# Fitting an antibody to a charged and aromatic surface

How does an antibody cover exposed hydrophobic side chains when charged ones lie right beside them? Burying the former tends to help, while stripping water from the latter is costly unless they find new partners. This site on a STAS/SEC14 domain-containing protein from Rufibacter mixes both kinds across its helices and loops.

Target sequence: MDPVETESFKVLLNESHQIGILIWKREISLEECQQGLRELFYLLDEHELGKCLIDTNHRGELSSEAEEWEISLLQNDKLTFKAKELHIALLMSEEKYQKMIHDYSLDRVCKYNLPIKINYFTHNEEAMDWLIHEPPVNSK

Starting antibody Fv: VH: QVQLVQSGAEVKKPGASVKVSCKAFGYTVTDYGMHWVRQAPGQGLEWVGWIIFANGFTKYAQKFQGRVTMTRDTSISTAYMELSRLRSDDTAVYYCARGEPVNPHPFLDVWGQGTMVTVSS VL: DIQMTQSPSSVSASVGDRVTIACRASQDIAYQLNWYQQRPGKAPQLLIYAADRLESGVPSRFSGSGSGTDFTLTINSLQPEDFATYYCQQGDLYSSTFGGGTKLEIK

Predicted structure:
């Protein structure tokens, strides 16, 4: 269960709470965005997990290309996992949070295919607390 | 509006190579991957492999490893599959089909019309 | 690799009938099973993904069910356009496997 780490991201498992973690280490291209998310989703699926934290504090601004791709990914509702529900805690700076309020609502994507619940945090402890206390999601 | 259009039918001799193209319309190709699936006459579907448009990452089914090469040209929204050292049992319709590059269990939501490749002496 | 076994290999039915097609995986794949329809002379089309989620534009007479290793596709009240071959499929980042197909023919 070794972490996956590149110059642009790190993906690991918090074994105590069964939470997948993606940390963006610097600014990323569309390719790197896809690669990091692919590794996170593979980790979640391999361990049948429905909970993850994505730390965007060091990511900086996404290119228009990467941002549009992320939005389309969440909107097309075609992500599939062994878990029936996916809870995502997004960790970000206060500055990024203010921009998000004005540009895009990721508050909740209620889809009949894969319910995705997204919540936003500026402190790691609060993000982890939310993930730990949400009802667990399991395949089957 | 989303559409995949493939190159025309090919007739080849055993030992030759074939390269099939798949041009995408109506979406941003770098958001997706492209899969290739073949179907021999009267037979079922067989996955050949896939390529991610954004970075060119490929994975091939073990059966085709060493004989297939998948490439893409993002500037013209086109993916290619080349199969070498053709045999008569490579006679099939070859389909391209798009899928999400980040799904751990991909499904194929848009398909090309297919390209018939006939290998005969 | 995961093997996908479909049954029956063919079935004859009439317009208005209810038909059930089975797909069995060689190991537990949870809900990660997709269904495709292929009409004669046409490319396959996605019907159902994640076992029971209908693709946009697919009529509600199609439904999928199952989890683990045993899955079914059900077609209620067959229409003339439903006479086709149906494939199940499972995949991951490194491989993808289709079932052998079930041909649905007019009786």
């Amino acid at each position: 269960m070794d972490p996956v780490e590149t110059e642009s991201f790190k993906v690991l498992l918090n074994e105590s709470h069964q939470i997948g973690i993606l940390i963006w280490k610097r600014e990323i291209s569309l390719e790197e965005c896809q690669q990091g998310l692919r590794e996170l989703f593979y980790l979640l699926d391999e361990h049948e997990l429905g909970k993850c934290l994505i730390d965007t504090n060091h990511r900086g601004e996404l290119s228009s290309e990467a941002e549009e791709w992320e939005i389309s990914l969440l909107q097309n509702d075609k992500l599939t996992f062994k878990a029936k529900e996916l809870h995502i805690a997004l960790l970000m700076s206060e500055e990024k949070y203010q921009k998000m309020i004005h540009d895009y609502s990721l508050d909740r994507v209620c889809k009949y295919n894969l319910p995705i619940k997204i919540n936003y945090f500026t402190h790691n402890e609060e993000a982890m607390d939310w993930l730990i206390h949400e009802p667990p999601v399991n395949s089957k | 509006q989303v559409q995949l259009v493939q190159s025309g039918a090919e007739v080849k001799k055993p030992g030759a190579s074939v390269k099939v193209s798949c041009k995408a319309f109506g979406y941003t190709v770098t958001d997706y991957g492209m899969h290739w699936v073949r179907q021999a006459p009267g037979q079922g579907l067989e996955w050949v492999g896939w390529i991610i448009f954004a970075n060119g990452f490929t994975k091939y089914a073990q059966k085709f490893q060493g004989r297939v090469t998948m490439t893409r040209d993002t500037s013209i929204s086109t993916a290619y599959m080349e199969l070498s050292r053709l045999r008569s049992d490579d006679t099939a319709v070859y389909y391209c089909a798009r899928g999400e590059p980040v799904n751990p269990h991909p499904f194929l939501d848009v398909w090309g019309q297919g390209t018939m490749v006939t290998v005969s002496s | 690799d995961i093997q996908m076994t479909q049954s029956p290999s063919s079935v004859s039915a009439s317009v208005g009938d209810r038909v059930t097609i089975a797909c069995r995986a060689s190991q537990d794949i949870a809900y990660q099973l997709n269904w495709y329809q292929q009409r004669p002379g046409k490319a396959p089309q996605l019907l159902i993904y994640a076992a029971d989620r209908l693709e946009s534009g697919v009529p509600s007479r199609f439904s999928g069910s199952g989890s683990g290793t045993d899955f079914t596709l059900t077609i209620n009240s067959l229409q003339p356009e439903d006479f086709a071959t149906y494939y199940c499929q499972q995949g991951d980042l490194y491989s993808s496997t289709f079932g052998g197909g079930t041909k649905l023919e007019i009786k």

Numbering is sequential along each chain. Every structure here, and every gain, loss or tie, is a computational estimate rather than a measurement. Each variant is compared with the working design, the best so far.

## Heavy-chain D31→S and P104→L

Problem: Heavy-chain D31 rests against target W69 and hydrogen-bonds to it through the backbone, while heavy-chain P104 meets target F41, D45 and F81. What happens with serine and leucine?

Solution: Computed binding goes down sharply, and no reliable pose emerges. Losing proline may loosen the loop, but the two effects cannot be separated.

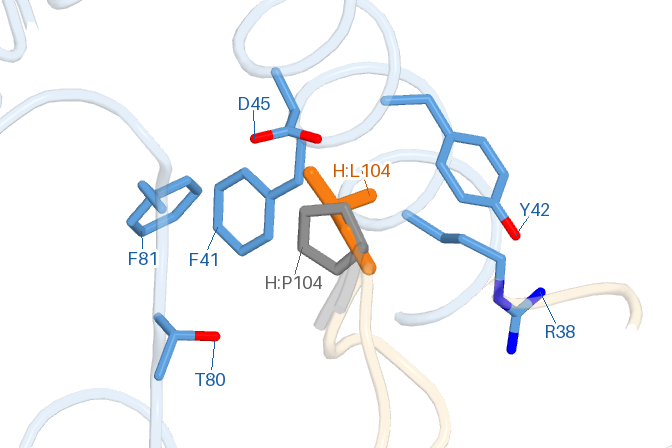
Heavy-chain P104→L near target F41, D45 and F81, with the old side chain gray, the new one orange and target residues blue. Each close-up shows one of several predicted models, with close polar atoms joined by dashes; the discussion ignores those that don't recur across predictions.

## Light-chain Q32→H

Problem: Light-chain Q32 lies against target T80 and F81, hydrogen-bonding to T80 and the F81 backbone. How does histidine compare?

Solution: It comes out far behind in the prediction, with the complex poorly defined. A rigid ring probably cannot reproduce glutamine's hydrogen-bond geometry.

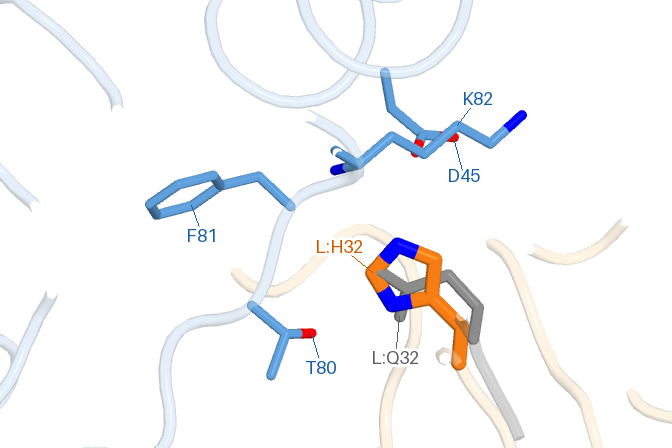
Light-chain Q32→H beside target T80, F81 and K82.

## Light-chain R53→S

Problem: Light-chain R53 leans on target N113. What does shortening it to serine do?

Solution: Predicted binding is reduced. The new contacts are uncertain, but serine may be too short to reach target N113.

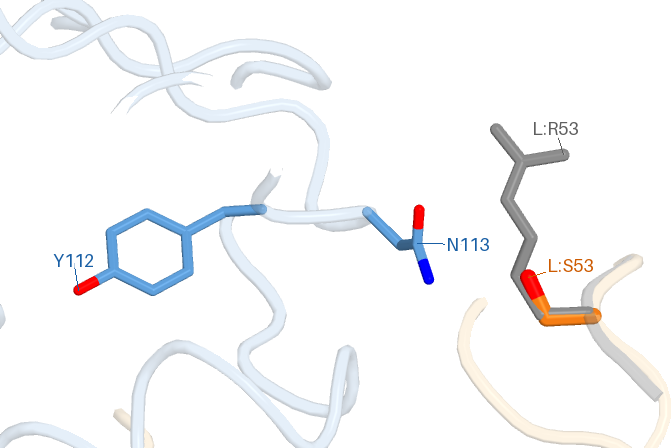
Light-chain R53→S near target Y112 and N113.

## Heavy-chain F107→Y and light-chain Y49→W

Problem: Both original rings touch target K78 and T80, and light-chain Y49 also hydrogen-bonds to target N113. What do larger aromatics bring?

Solution: The pair is computed to be unfavorable and yields no dependable structure. Crowding or loss of the light-chain hydroxyl could be responsible.

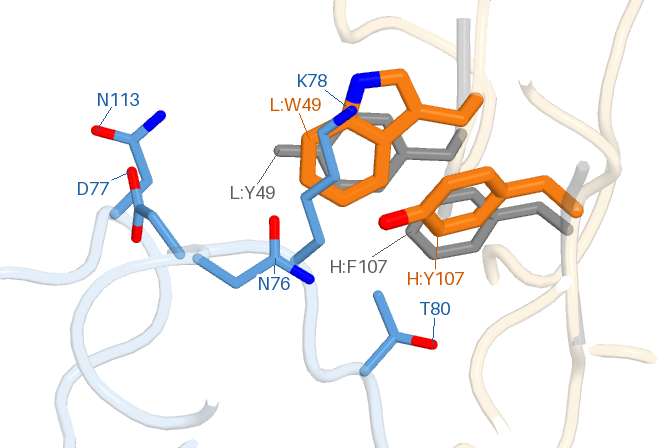
Light-chain Y49→W and heavy-chain F107→Y around target K78, T80 and N113.

## Light-chain D28→H

Problem: Light-chain D28 has no persistent contact with the target. Does a histidine there matter?

Solution: Predicted binding is greatly reduced, and the antibody's placement becomes uncertain. Direct contacts do not explain this.

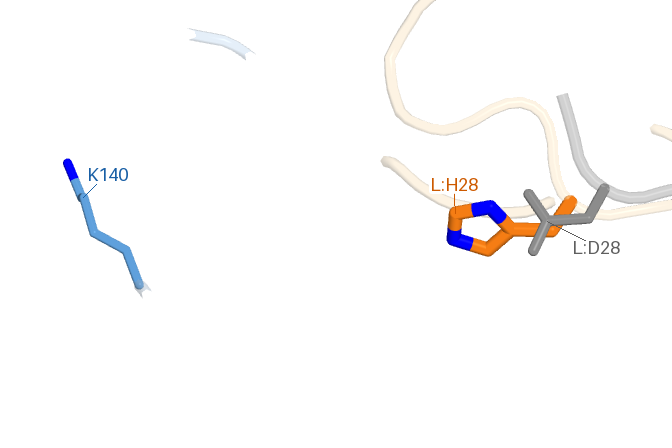
Light-chain D28→H with target K140.

## Heavy-chain H105→K

Problem: Heavy-chain H105 touches and hydrogen-bonds to target D45, while its backbone bonds to target T80. How does a positive lysine fare beside that acid?

Solution: It is predicted to impair binding severely, leaving no trustworthy pose. Histidine's shape and hydrogen bonding may matter more here than opposite charge.

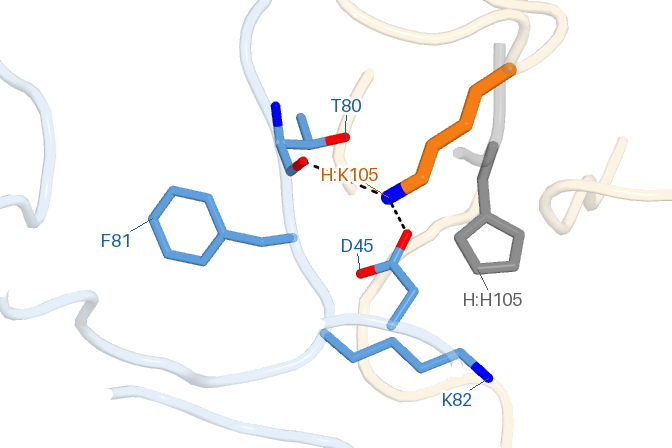
Heavy-chain H105→K beside target D45 and T80.

## Heavy-chain P101→N

Problem: Heavy-chain P101 only grazes target Q34 and R38. What follows from offering them a polar asparagine?

Solution: Computed binding goes down steeply, with no clear arrangement of the partners. Proline restricts the backbone, so it may hold CDR-H3, the third heavy-chain binding loop, in shape.

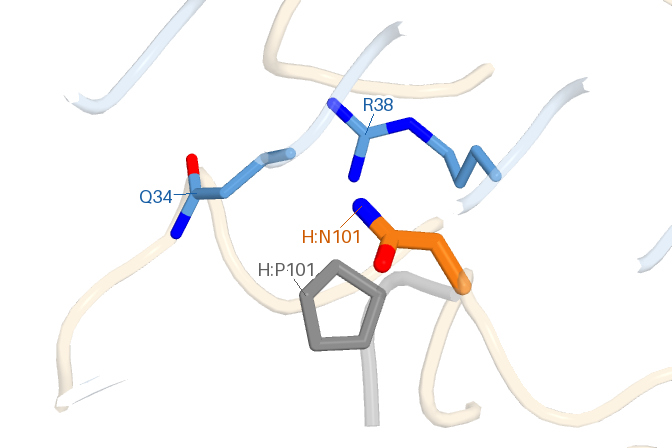
Heavy-chain P101→N near target Q34 and R38.

## Light-chain Y49→S

Problem: Light-chain Y49, a framework residue, covers target K78 and T80 and hydrogen-bonds to target N113. What if it keeps a hydroxyl but sheds the ring?

Solution: This mutation is computed to be strongly unfavorable. Its contacts cannot be assigned, but the ring probably provides both packing surface and reach for the hydroxyl.

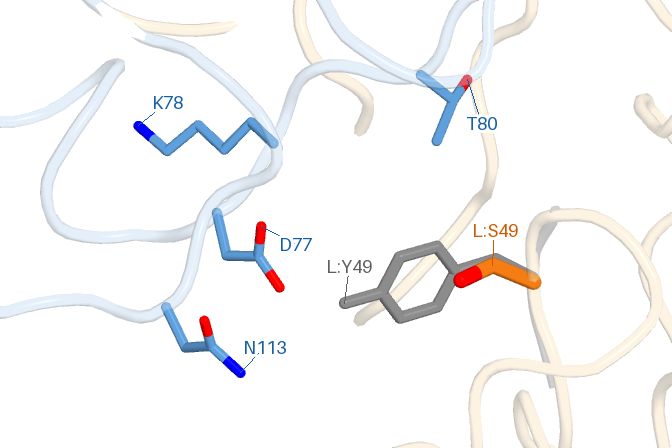
Light-chain Y49→S beside target K78, T80 and N113.

## Heavy-chain D31→N and P101→N

Problem: Heavy-chain D31 contacts target W69, and heavy-chain P101 brushes target Q34 and R38. What if both become asparagine?

Solution: The variant comes out behind in the prediction, so the start remains the working design. The setback is smaller than with P101→N alone, suggesting some compensation by D31→N, though there is no reliable pose to show how.

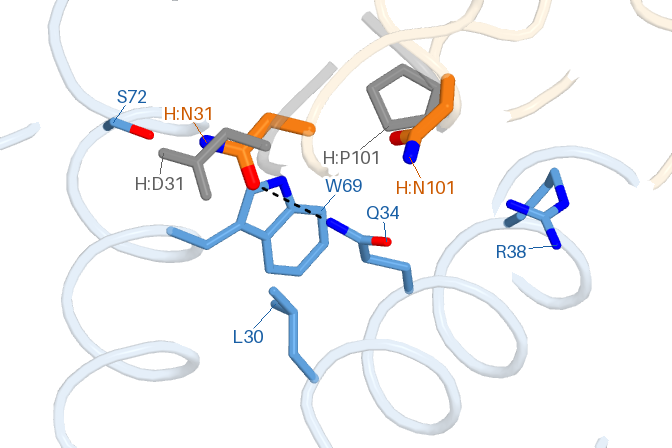
Heavy-chain D31→N and P101→N near target Q34, R38 and W69.

## Heavy-chain N55→D

Problem: Heavy-chain N55 sits against target E31. What does a negative charge of nearly the same shape do?

Solution: Predicted binding is greatly improved, and this becomes the working design. Heavy-chain D55 still touches target E31, hydrogen-bonds to target Q35 and forms a salt bridge with target R38, which heavy-chain I52 now also contacts. Pairing with the arginine probably outweighs any repulsion from the glutamate.

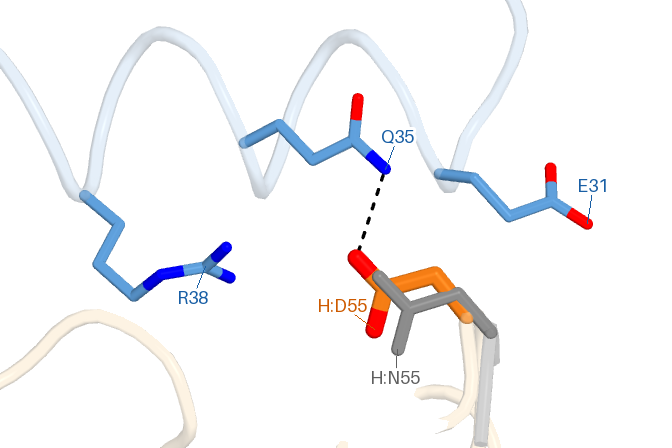
Heavy-chain N55→D among target E31, Q35 and R38.

## Heavy-chain Y32→W and I52→T

Problem: Heavy-chain Y32 scarcely reaches target N76, while heavy-chain I52 presses on target R38. What if the first grows and the second becomes smaller and polar?

Solution: Computed binding goes up, and both mutations are carried forward. Heavy-chain W32 has no lasting target contact and T52 only skims target R38, but heavy-chain P101 gains a backbone hydrogen bond to that arginine and packing against target W69. Hydrogen bonds from heavy-chain D31 to target W69 and heavy-chain D55 to target Q35 disappear. The benefit may be indirect, through a better-seated CDR-H3.

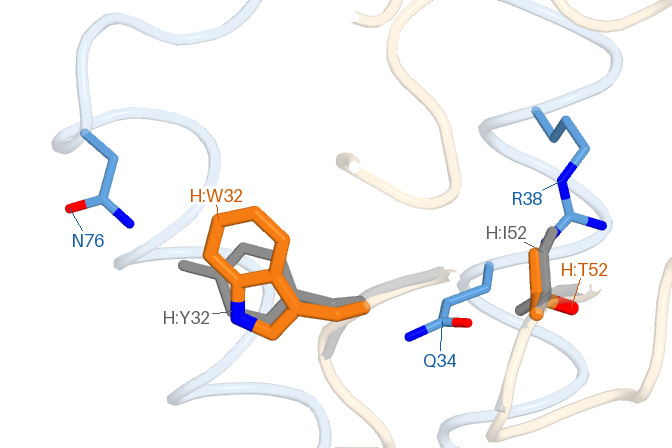
Heavy-chain I52→T and Y32→W with target Q34, R38 and N76.

## Heavy-chain N103→H and F107→E

Problem: Heavy-chain N103 hydrogen-bonds to target K78 and T80 and touches target L79, while heavy-chain F107 lies along target K78. How do histidine and glutamate fare?

Solution: Together they are predicted to impair binding, and neither is kept. The contacts with target L79 and K78 survive, but asparagine's hydrogen bonds vanish. Despite gains elsewhere, heavy-chain V102 leaves target Q34 and R38, and heavy-chain P104 leaves target F41. The loop seems to shift, and either mutation could be the cause.

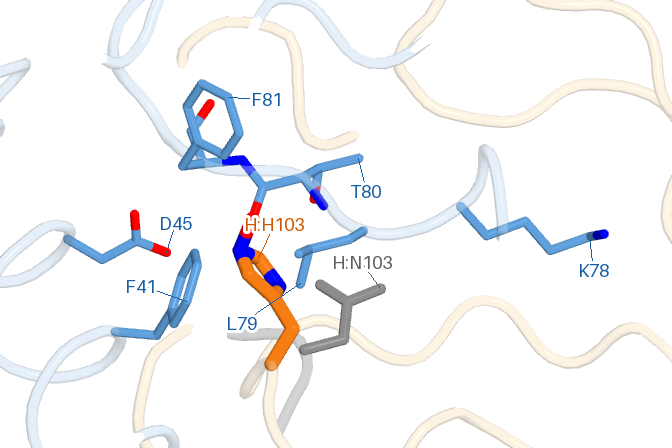
Heavy-chain N103→H beside target K78, L79 and T80.

## Heavy-chain W32→Y

Problem: Heavy-chain W32 makes no consistent target contact. What does restoring tyrosine do?

Solution: Predicted binding is essentially unchanged, and the working design keeps tryptophan. Tyrosine again brushes target N76, while light-chain Y31 loses contact with target K82. The tie suggests that heavy-chain I52→T supplies most of the earlier pair's gain.

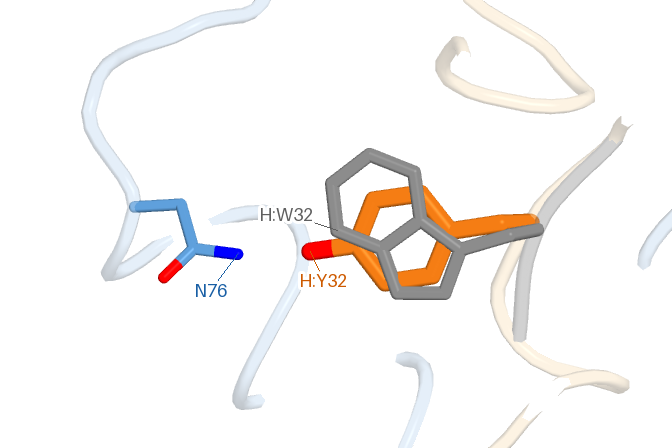
Heavy-chain W32→Y near target N76.

## Heavy-chain F57→M

Problem: Heavy-chain F57 lies against target R38. How does flexible methionine compare with the ring?

Solution: Methionine comes out behind in the prediction. It still touches target R38, and heavy-chain D55 regains its bond to target Q35, but heavy-chain P101 parts from target W69 and light-chain L93 from target Y42. A flat aromatic face may better support arginine's planar, charged end.

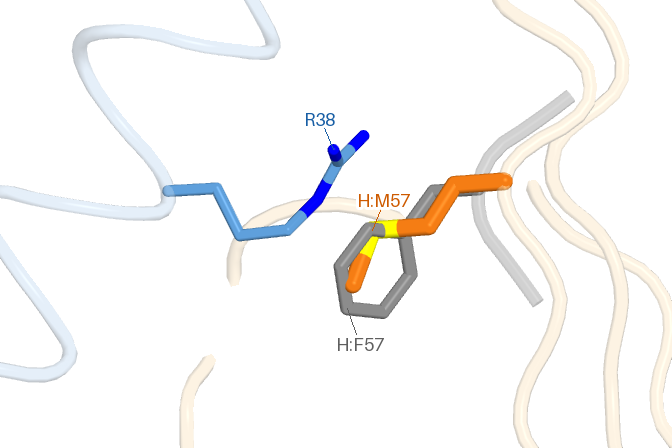
Heavy-chain F57→M beside target R38.

## Heavy-chain F107→T

Problem: Heavy-chain F107 rests on target K78. What happens with a small, branched threonine?

Solution: The mutation is computed to be favorable and joins the working design. Threonine keeps the lysine contact, heavy-chain E100 settles against target L73 and N76, and heavy-chain D31 recovers its backbone bond to target W69. Heavy-chain N103 and H105 lose their hydrogen bonds to target T80. Less bulk may let the loop fit the target helix more closely.

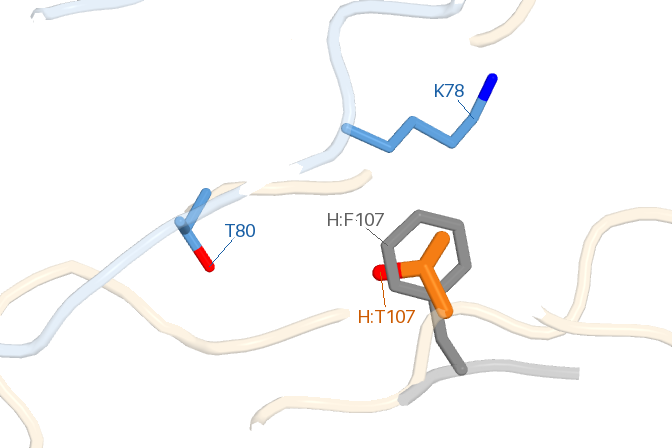
Heavy-chain F107→T near target K78 and T80.

## Heavy-chain T30→M

Problem: Heavy-chain T30 hydrogen-bonds through its backbone to target Q34. What does a longer side chain do?

Solution: Computed binding stays about level, so threonine remains. Methionine makes the same backbone bond, which probably explains the tie.

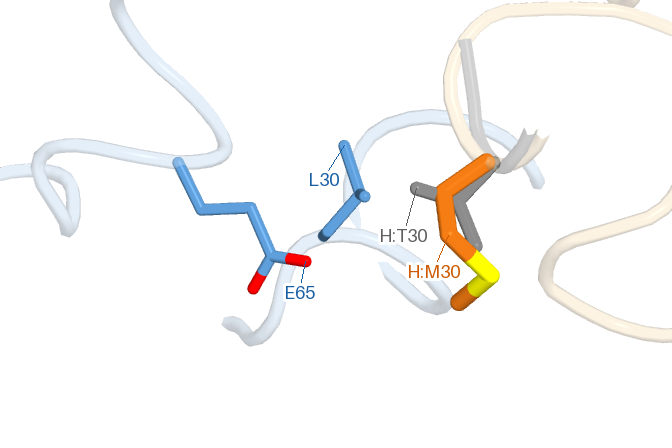
Heavy-chain T30→M with target L30 and E65.

## What the predictions favor

The best design carries heavy-chain Y32→W, I52→T, N55→D and F107→T. It comes out far ahead of the start in the prediction, with a confidently modelled interface.

Its sequence: VH: QVQLVQSGAEVKKPGASVKVSCKAFGYTVTDWGMHWVRQAPGQGLEWVGWITFADGFTKYAQKFQGRVTMTRDTSISTAYMELSRLRSDDTAVYYCARGEPVNPHPTLDVWGQGTMVTVSS VL: DIQMTQSPSSVSASVGDRVTIACRASQDIAYQLNWYQQRPGKAPQLLIYAADRLESGVPSRFSGSGSGTDFTLTINSLQPEDFATYYCQQGDLYSSTFGGGTKLEIK

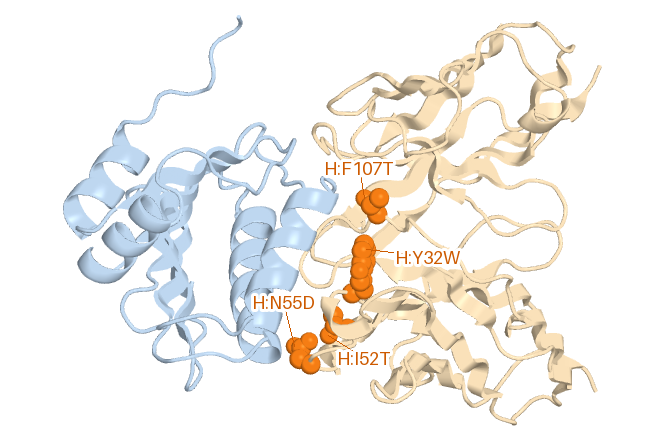
The whole final complex, with the target pale blue, the antibody pale orange and side chains that differ from the start as orange spheres.

Around target R38, the predictions favor an acid at heavy-chain 55, an aromatic ring at 57 and probably a small residue at 52. In CDR-H3, heavy-chain V102 covers the hydrophobic patch of target L37, F41, W69 and L73. The favored loop surrounds this valine with prolines at 101 and 104, a hydrogen-bonding asparagine at 103 and a compact threonine at 107, although 103 and 104 are changed only in pairs.

Along the target loops bearing K78, T80 and N113, the predictions favor light-chain Q32 for its amide, Y49 for its ring and R53 for its reach. Light-chain E55 and D92 supply acids for target K78 and K82.

Heavy-chain 30 and 32 tolerate the alternatives tried. Mutations to avoid include shortening light-chain Y49 or R53 to serine, histidine at light-chain 32 and methionine at heavy-chain 57. Sparse contact does not make a position free to change: the predictions also favor keeping light-chain D28 and heavy-chain H105, though neither steadily touches the target in the final model.